# Fitting a minibinder to a DUF5678 domain

How can a small protein cover oily side chains while also satisfying the polar groups beside them? This site on a DUF5678 domain-containing protein, from bacterial candidate phyla, poses that problem. One helix displays phenylalanines and a methionine among charged glutamates, while nearby strands offer aromatic rings and polar backbone.

Target sequence: MAVEKRFFEDMEWAEQHHDELLRKYGIRWIAIYNKQVVADGPSISKVEEKARAKTGKKHIPVYFLESGSNIYAG

Starting minibinder, 88 residues long: QVVVSPDYSLASIIYIILFQLKKAKRKGLDIDKIIDNSDSPEPLFNFPLGNSDFSKEELKKLAKKAVKKFKEISGDPRNVFLSVIKDQ

Predicted starting complex, target first:
Amino acid sequence: MAVEKRFFEDMEWAEQHHDELLRKYGIRWIAIYNKQVVADGPSISKVEEKARAKTGKKHIPVYFLESGSNIYAG
Amino acid sequence: QVVVSPDYSLASIIYIILFQLKKAKRKGLDIDKIIDNSDSPEPLFNFPLGNSDFSKEELKKLAKKAVKKFKEISGDPRNVFLSVIKDQ
Repeated sequence: MAVEKRFFEDMEWAEQHHDELLRKYGIRWIAIYNKQVVADGPSISKVEEKARAKTGKKHIPVYFLESGSNIYAG
Repeated sequence: QVVVSPDYSLASIIYIILFQLKKAKRKGLDIDKIIDNSDSPEPLFNFPLGNSDFSKEELKKLAKKAVKKFKEISGDPRNVFLSVIKDQ
């Protein structure tokens, strides 16, 4: 199994911007393409469907905007 | 060569787990206790598995594998991720 360099960059971007994205979108799945949120929704499959429709790309990473950073006091 | 779907959603989940492990270690939490205290991966990694996206047993197995590799390969989540997917 191989993943593109963009996968790492987009996932790391989402993690770096987690708190900002959480405030904007709320607790949900998001799809990231070129360091931009291209879809959000309640499940992975829903978000993948939306992202594919918007971008035409089959393989787009997904990220969950969780509130657990507050659970870890940090 | 063609990358087989749903590789990216599974890859995404693996990487999310590794992000959470890095956060927990940075805060001084015992990652063994995090795994041991959960009958389900959801409380461990704070994301909804939903009703049909992935089996809970597959995700728990994957989470345990990710923890094992994270402990063996000290460092960056990207390097740990690459080790995990090589075994897939």

All structures and outcomes here are computed predictions, and none has been checked by experiment. Each mutant is compared with its parent, the best design so far, and its replacements carry forward only if it improves on that parent.

## The binder's first and fourth helices

Q: If the binder carried Ser12Pro and Lys27Arg, would its predicted binding get stronger?

A: No, it would be expected to weaken greatly. In the parent, Ser12 on the first helix touches target Met11 and Val62 and hydrogen-bonds to the Val62 backbone, while binder Lys27 only grazes target Tyr72 and Ala73. The mutant cannot be placed reliably on the target. Proline lacks the hydroxyl and tends to disrupt helices, making it the likelier culprit, although neither replacement is tested alone.

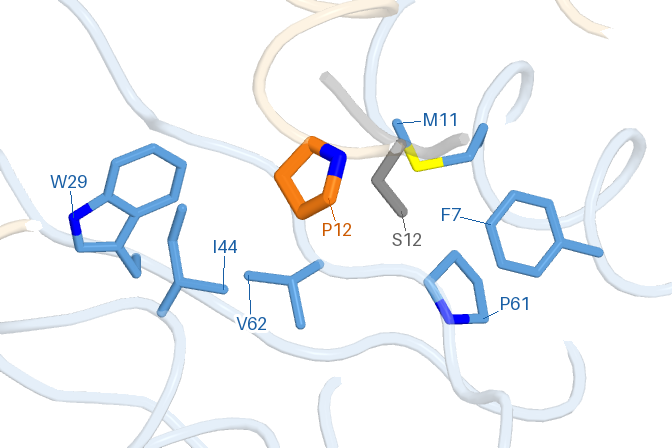
Ser12Pro near target Met11 and Val62, with the old side chain gray, the new one orange and target residues blue. Each close-up shows one of several predicted models, with close polar atoms joined by dashes; the discussion ignores those that don't recur across predictions.

Q: True or false: the Arg78Ile, Phe81Met mutant would outperform the parent in predicted binding.

A: False, it would fall far short. Both fourth-helix positions keep their nonpolar partners, target Phe8 for Ile78 and target Val3, Phe7 and Phe8 for Met81. However, target Glu12 loses its salt bridge to binder Arg78 and its hydrogen bond to binder Tyr15. The missing charge, the missing ring or both may be responsible.

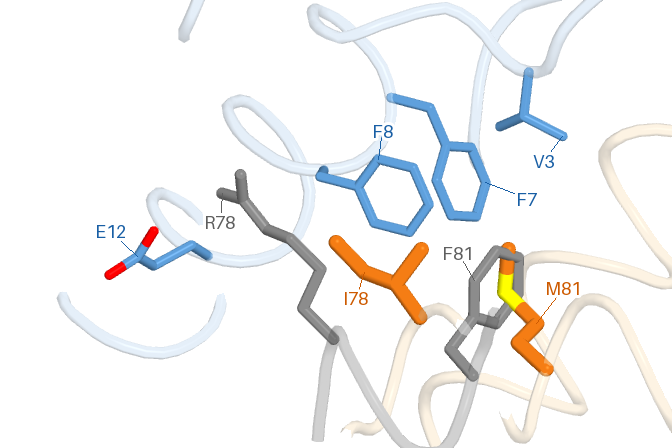
Arg78Ile and Phe81Met beside target Val3, Phe7, Phe8 and Glu12.

Q: How would you describe the impact of Ala11Asp on binding?

A: Strongly negative, according to the prediction. Binder Ala11 rests against target Phe7, and with aspartate there, no dependable complex emerges. A carboxylate pressed against that ring would probably shed water without finding a polar partner in return.

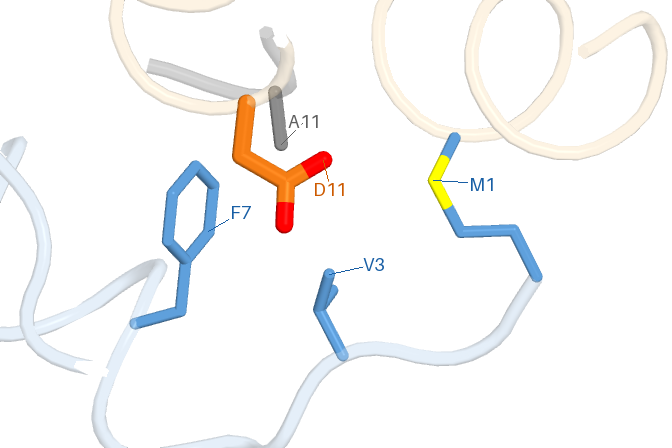
Ala11Asp, overlaid on the parent's pose, near target Met1, Val3 and Phe7.

Q: What is the expected affinity change for Tyr8Met with Ile16Thr?

A: A decrease. Binder Tyr8 touches target Val3, Phe7, His59, Ile60 and Pro61 and hydrogen-bonds to the Glu4 backbone; methionine retains only Phe7 and His59. Binder Ile16 lies against target Met11, Trp29 and Tyr63, which the smaller threonine scarcely reaches. Both replacements thin the interface, so the cost cannot be assigned to either alone.

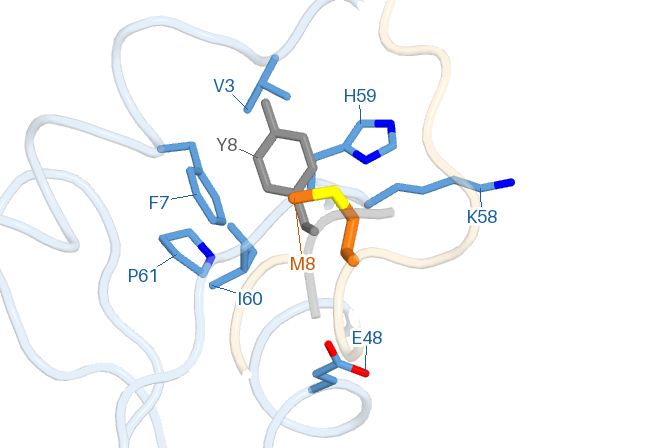
Tyr8Met near target Val3, Phe7, His59, Ile60 and Pro61.

Q: Verdict on Tyr15Lys with Arg78Phe?

A: Predicted to be highly detrimental. Binder Tyr15 spreads across target Phe7, Phe8, Met11 and Glu12, and binder Arg78 pairs with that glutamate. The mutant has no trustworthy bound arrangement. It still offers a ring and a positive charge, but at exchanged positions, which suggests that their placement matters.

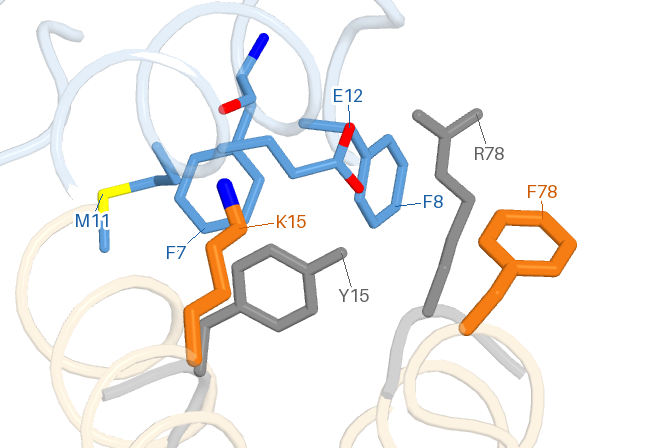
Tyr15Lys and Arg78Phe, overlaid on the parent's pose, with target Phe7, Phe8, Met11 and Glu12.

Q: If the binder carried Ser12Asp and Arg78Ile, would its binding get stronger?

A: No, it is predicted to become much weaker. Where this mutant would sit is uncertain. Charged aspartate cannot donate a hydrogen bond as serine can, so it probably suits the target's Val62 backbone poorly. Isoleucine also removes a charge partner of target Glu12, and the two effects cannot be separated.

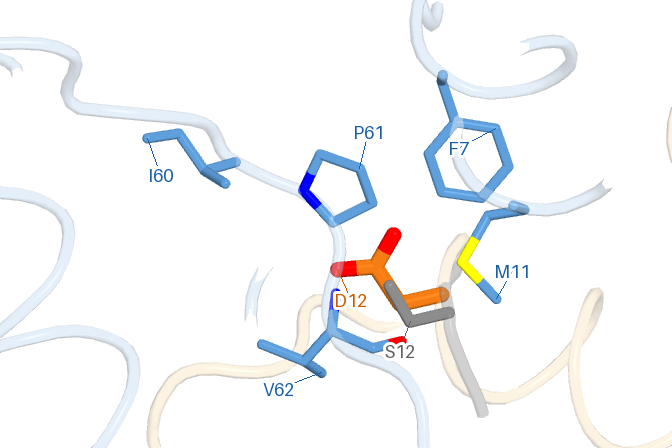
Ser12Asp, overlaid on the parent's pose, near target Met11, Pro61 and Val62.

Q: True or false: Phe19Tyr with Gln20Lys would beat the parent in modelled binding.

A: False, it would underperform. Binder Phe19 contacts target Met11, Glu12, Glu15 and Tyr63, whereas tyrosine merely brushes Glu15, perhaps because its hydroxyl is hard to accommodate. Binder Lys20 touches target Tyr72 and replaces a hydrogen bond to target Glu66 with a salt bridge. But binder Lys23 loses its own bridge to Glu66, so the added charge may bring little net benefit.

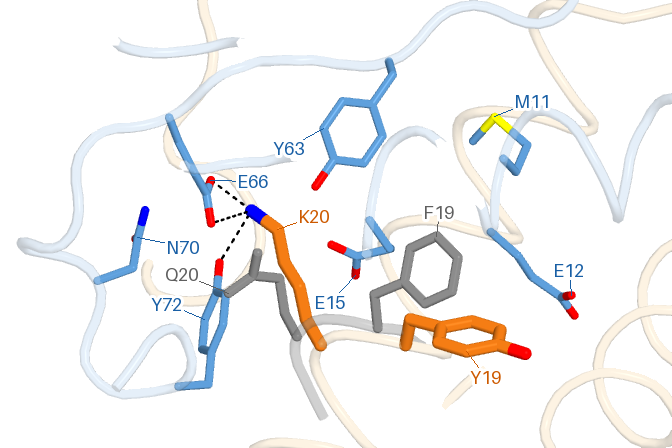
Phe19Tyr and Gln20Lys among target Met11, Glu15, Tyr63, Glu66 and Tyr72.

Q: How would you describe the impact of Tyr15Arg with Gln88Trp?

A: Most likely very negative, as modelled. The replacements remove the ring covering target Phe7, Phe8 and Met11 and enlarge the binder's last residue, which touches target Met1 in the parent. No convincing complex results. As with lysine, a flexible cation seems a poor substitute at binder position 15, though tryptophan may contribute.

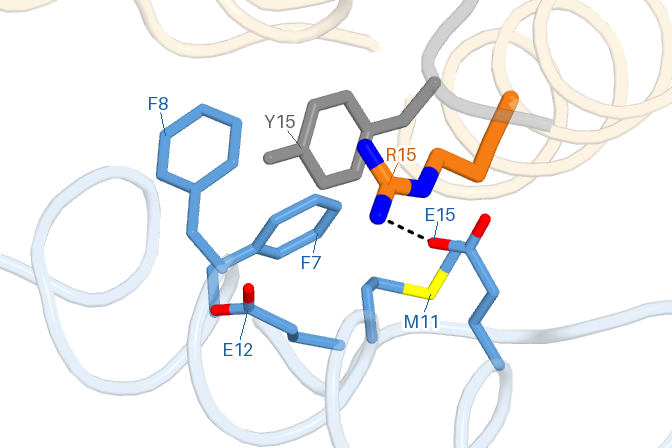
Tyr15Arg beside target Phe7, Phe8, Met11 and Glu12.

## Around the target's Phe64 strand and the neighbouring helix

Q: What is the expected affinity change for Asn46Gly?

A: None to speak of. Asn46, in a binder loop, leans on target Glu66, while glycine only skims target Phe64, Glu66 and Asn70. The salt bridge from binder Lys23 to target Glu15 also disappears. These contacts appear to contribute little, and the parent stays.

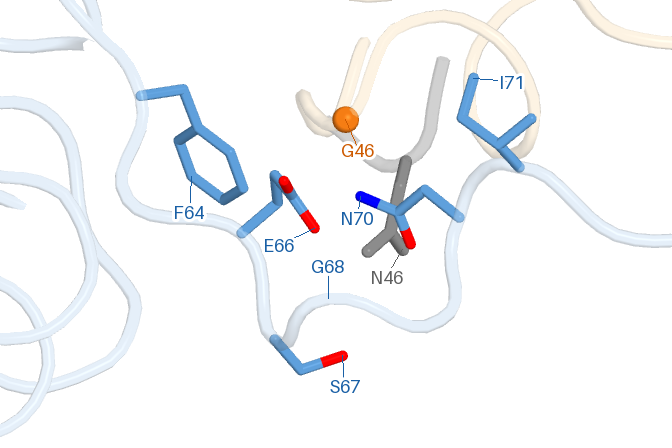
Asn46Gly near target Phe64, Glu66 and Asn70.

Q: Verdict on Ile16Gln?

A: Beneficial for predicted binding, and this mutant becomes the parent. Glutamine gives up isoleucine's contacts with target Met11 and Trp29, keeps Tyr63, and hydrogen-bonds to the backbone of target Phe64. Binder Ala11 also gains contact with target Met1. A polar group can apparently pay its way among nonpolar neighbours if it reaches a partner; the threonine tried earlier may be too short.

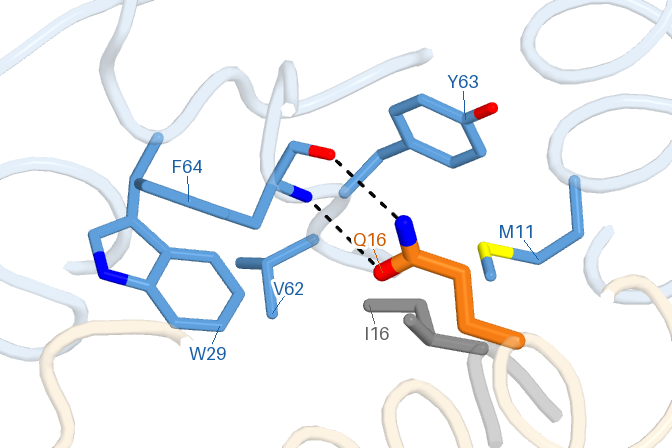
Ile16Gln among target Met11, Trp29, Tyr63 and Phe64.

Q: If this new parent carried Phe19Tyr and Arg78Gln, would its binding get stronger?

A: No, it is expected to weaken instead. Tyrosine at binder position 19 again loses target Met11 and Glu12, keeping Glu15. Binder Gln78 still touches target Phe8 but has no charge to pair with Glu12. Either loss could explain the decline.

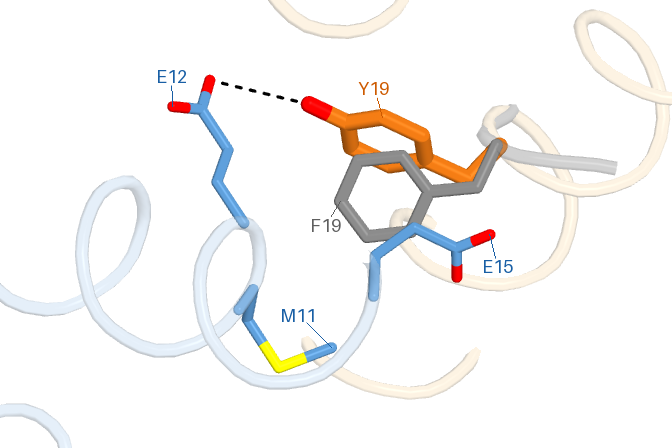
Phe19Tyr beside target Met11, Glu12 and Glu15.

Q: True or false: Pro43Met with Pro48Lys would outperform the parent.

A: False, the two are predicted to tie. Binder Pro43 has only a glancing contact with target Ile71, and methionine finds no lasting partner. Binder Lys48 no longer nestles against target Trp29, but keeps proline's backbone hydrogen bond to it and the contact with target Phe64. A bond made through the backbone can survive a side-chain replacement, which may explain the tolerance.

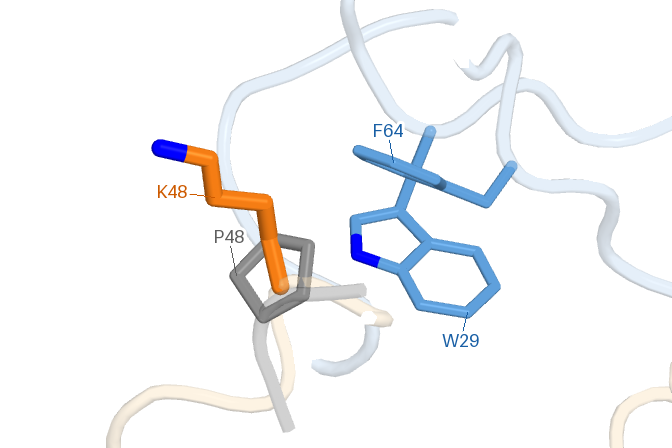
Pro48Lys beside target Trp29 and Phe64.

## Along the target's helices

Q: How would you describe the combined impact of Asp7Ser, Ala11Val and Phe19Leu?

A: Positive, the prediction says, and all three pass into the new parent. Binder Leu19 covers the same target Met11, Glu12 and Glu15 as phenylalanine, so a ring seems unnecessary there. Binder Val11 keeps target Phe7 but loses Met1, and binder Ser7 has no persistent contact, where aspartate grazed Met1.

Elsewhere, binder Ser9 gains a hydrogen bond to target Glu48, while binder Tyr8 loses its hold on target Val3 and Glu4. Removing a negative charge near an acidic surface may help, as may valine's extra bulk, but no replacement can be singled out.

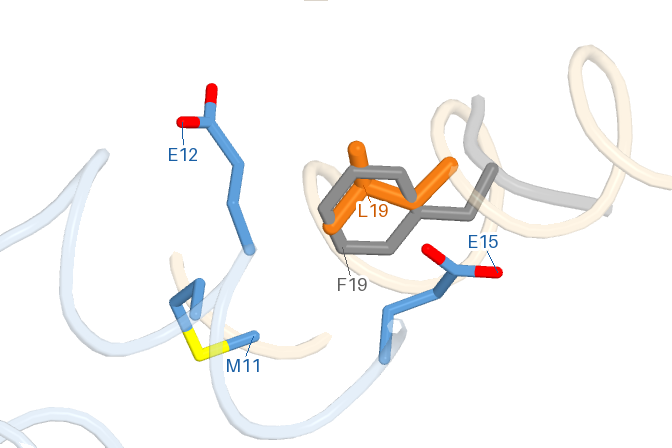
Phe19Leu beside target Met11, Glu12 and Glu15.

Q: What is the expected affinity change for Tyr8Ile, Ile17Val and Leu82Met together?

A: Essentially none. Binder Ile8 keeps target Met1, Phe7 and His59, exchanging Ile60 and Pro61 for Glu48. Binder position 17 does not consistently engage the target in either form, and binder Met82 touches target Phe8 just as leucine does. These positions seem to allow some variety in nonpolar shape.

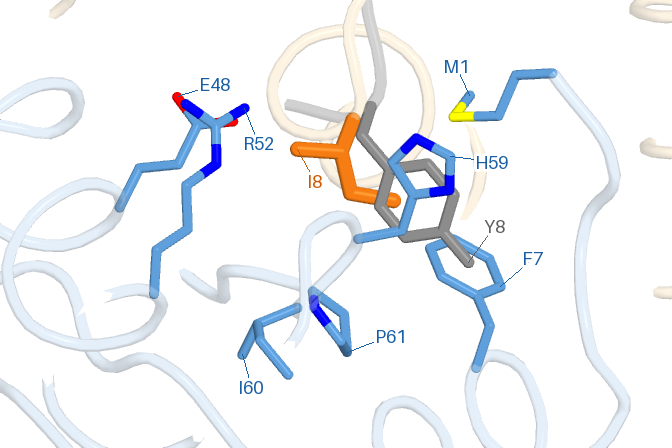
Tyr8Ile near target Met1, Phe7, Glu48 and His59.

Q: Verdict on Lys23Arg?

A: Neutral for predicted binding. In this parent, Lys23 only brushes target Glu15 and Tyr72, whereas arginine lies against Glu15 and forms salt bridges with it and target Asp19. The added contacts do not explain the tie; possibly the cost of dehydrating and immobilizing the charges cancels their attraction.

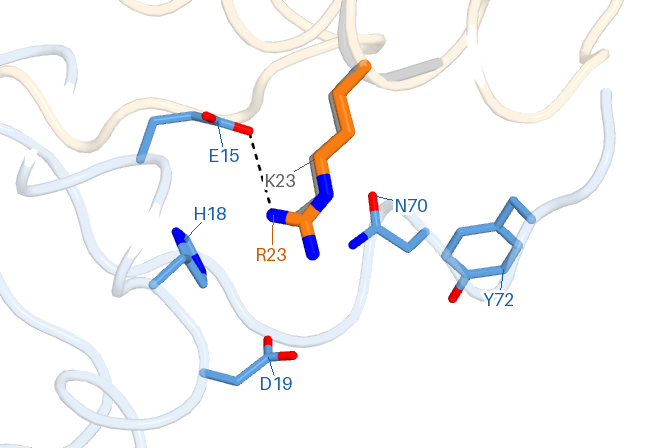
Lys23Arg near target Glu15, Asp19 and Tyr72.

Q: If the binder carried Tyr15Phe, would its binding get stronger?

A: No, computed binding would stay about the same. Phenylalanine loses the hydrogen bond to target Glu12 but still covers target Phe7, Phe8, Met11 and Glu12. Because only the hydroxyl is removed, the ring appears to do most of the work. The parent keeps tyrosine.

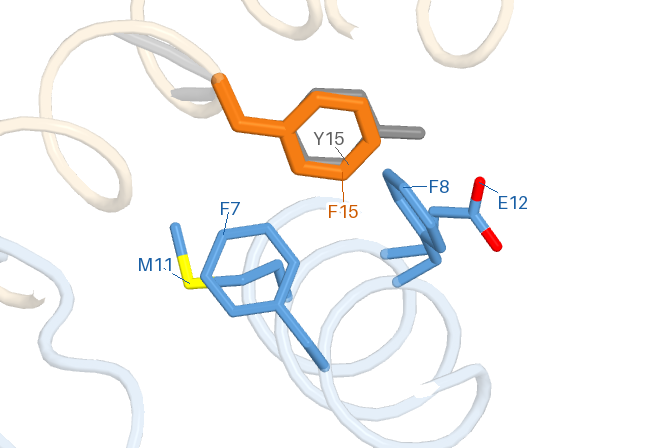
Tyr15Phe against target Phe7, Phe8, Met11 and Glu12.

Q: True or false: Ser9Arg with Pro43Lys would outperform the parent.

A: True, it is predicted to bind better, and it becomes the parent. Binder Ser9 touches target Ile44 and hydrogen-bonds to Glu48; arginine stretches along target Ile44, Ser45 and Glu48 and forms a salt bridge with the glutamate. Binder Lys43 adds a backbone hydrogen bond to target Asn70, where proline has no stable contact. Arginine's reach and charge plausibly suit this patch, but the loop replacement may share the credit.

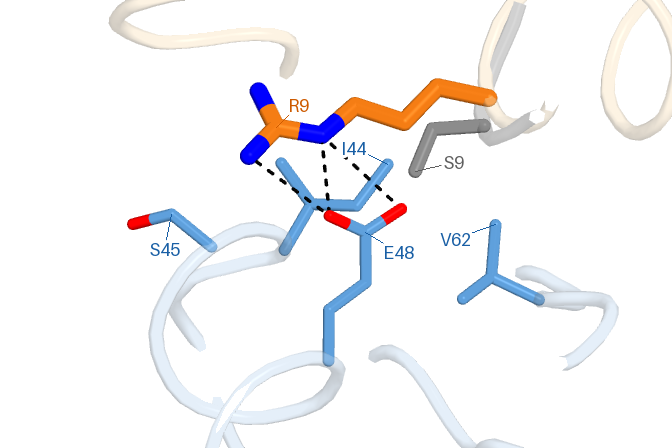
Ser9Arg beside target Ile44, Ser45 and Glu48.

Q: How would you describe the impact of Phe81Tyr?

A: Sharply negative for predicted binding. Binder Phe81 rests on target Phe7 and Phe8, whereas tyrosine touches target Val3 instead, and the binder shifts on the target. Binder Ile13 trades target Trp29 for Ile44, and binder Tyr15 loses target Glu12. The added hydroxyl probably finds neither room nor a partner among the rings.

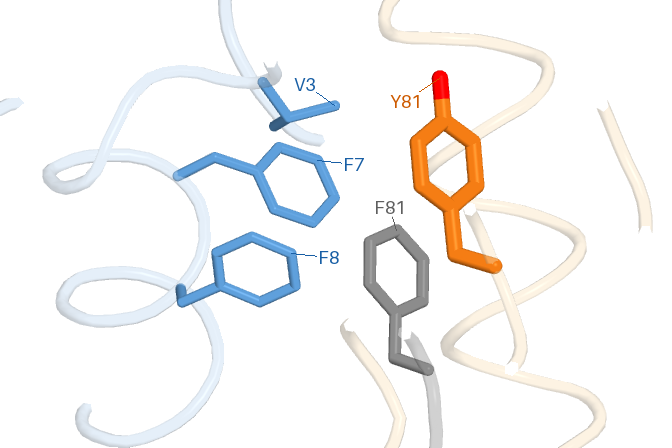
Phe81Tyr near target Val3, Phe7 and Phe8.

Q: What is the expected affinity change for the binder's Val3Glu with Tyr15Phe?

A: Nothing appreciable, so neither is kept. Binder Val3 has no regular target partner, while glutamate hydrogen-bonds to the backbone of target Met1 and touches target Ala2. Binder Phe15 again preserves the ring contacts without the bond to target Glu12. The new contacts may be worth little because chain ends are often mobile.

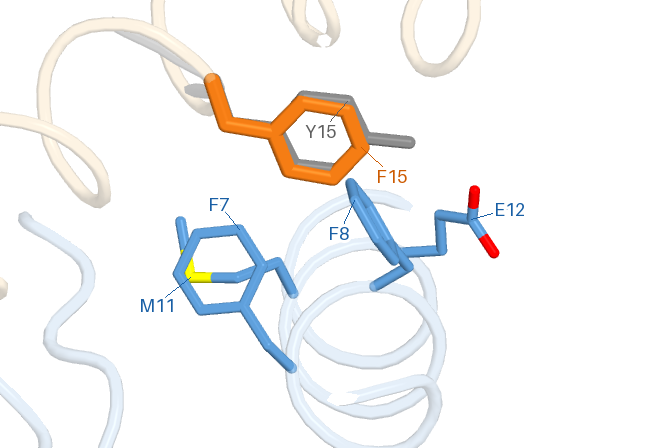
Tyr15Phe with target Phe7, Phe8, Met11 and Glu12.

## The interface as a whole

The best design carries Asp7Ser, Ser9Arg, Ala11Val, Ile16Gln, Phe19Leu and Pro43Lys. It is predicted to bind far better than the starting design, and its interface is modelled with confidence.

Final sequence: QVVVSPSYRLVSIIYQILLQLKKAKRKGLDIDKIIDNSDSPEKLFNFPLGNSDFSKEELKKLAKKAVKKFKEISGDPRNVFLSVIKDQ

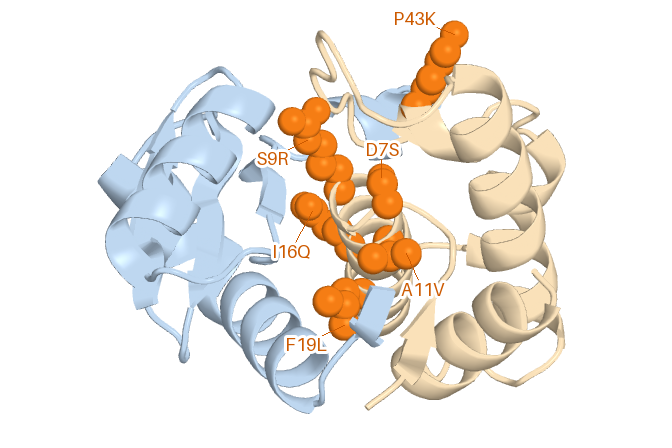
The final complex, with the target pale blue, the binder pale orange and side chains that differ from the start as orange spheres.

The predictions favor a nonpolar cover over target Phe7, Phe8 and Met11. On the binder, that means a small nonpolar residue at 11, tyrosine or phenylalanine at 15, leucine or phenylalanine at 19, and phenylalanine at 81, with more latitude at 8 and 82. Binder Phe47 and Pro48 extend the cover to target Trp29 and Phe64.

They also favor neutral polar side chains that reach the target's backbone: binder Gln16 to target Phe64, an improvement on its own, and probably binder Ser12 to target Val62. Binder Arg9 and Arg78 supply partners for target Glu48 and Glu12 respectively, though the evidence for both comes from combined replacements.

The clearest things to avoid in the binder are aspartate at 11 and tyrosine at 81. Proline or aspartate at 12, a positive charge at 15, tyrosine at 19 and loss of Arg78 also accompany weaker predicted binding, always alongside another replacement. Extra contacts from binder positions 3 and 23 bring no evident gain, so the predictions favor preserving the nonpolar fit and satisfying the polar groups immediately beside it.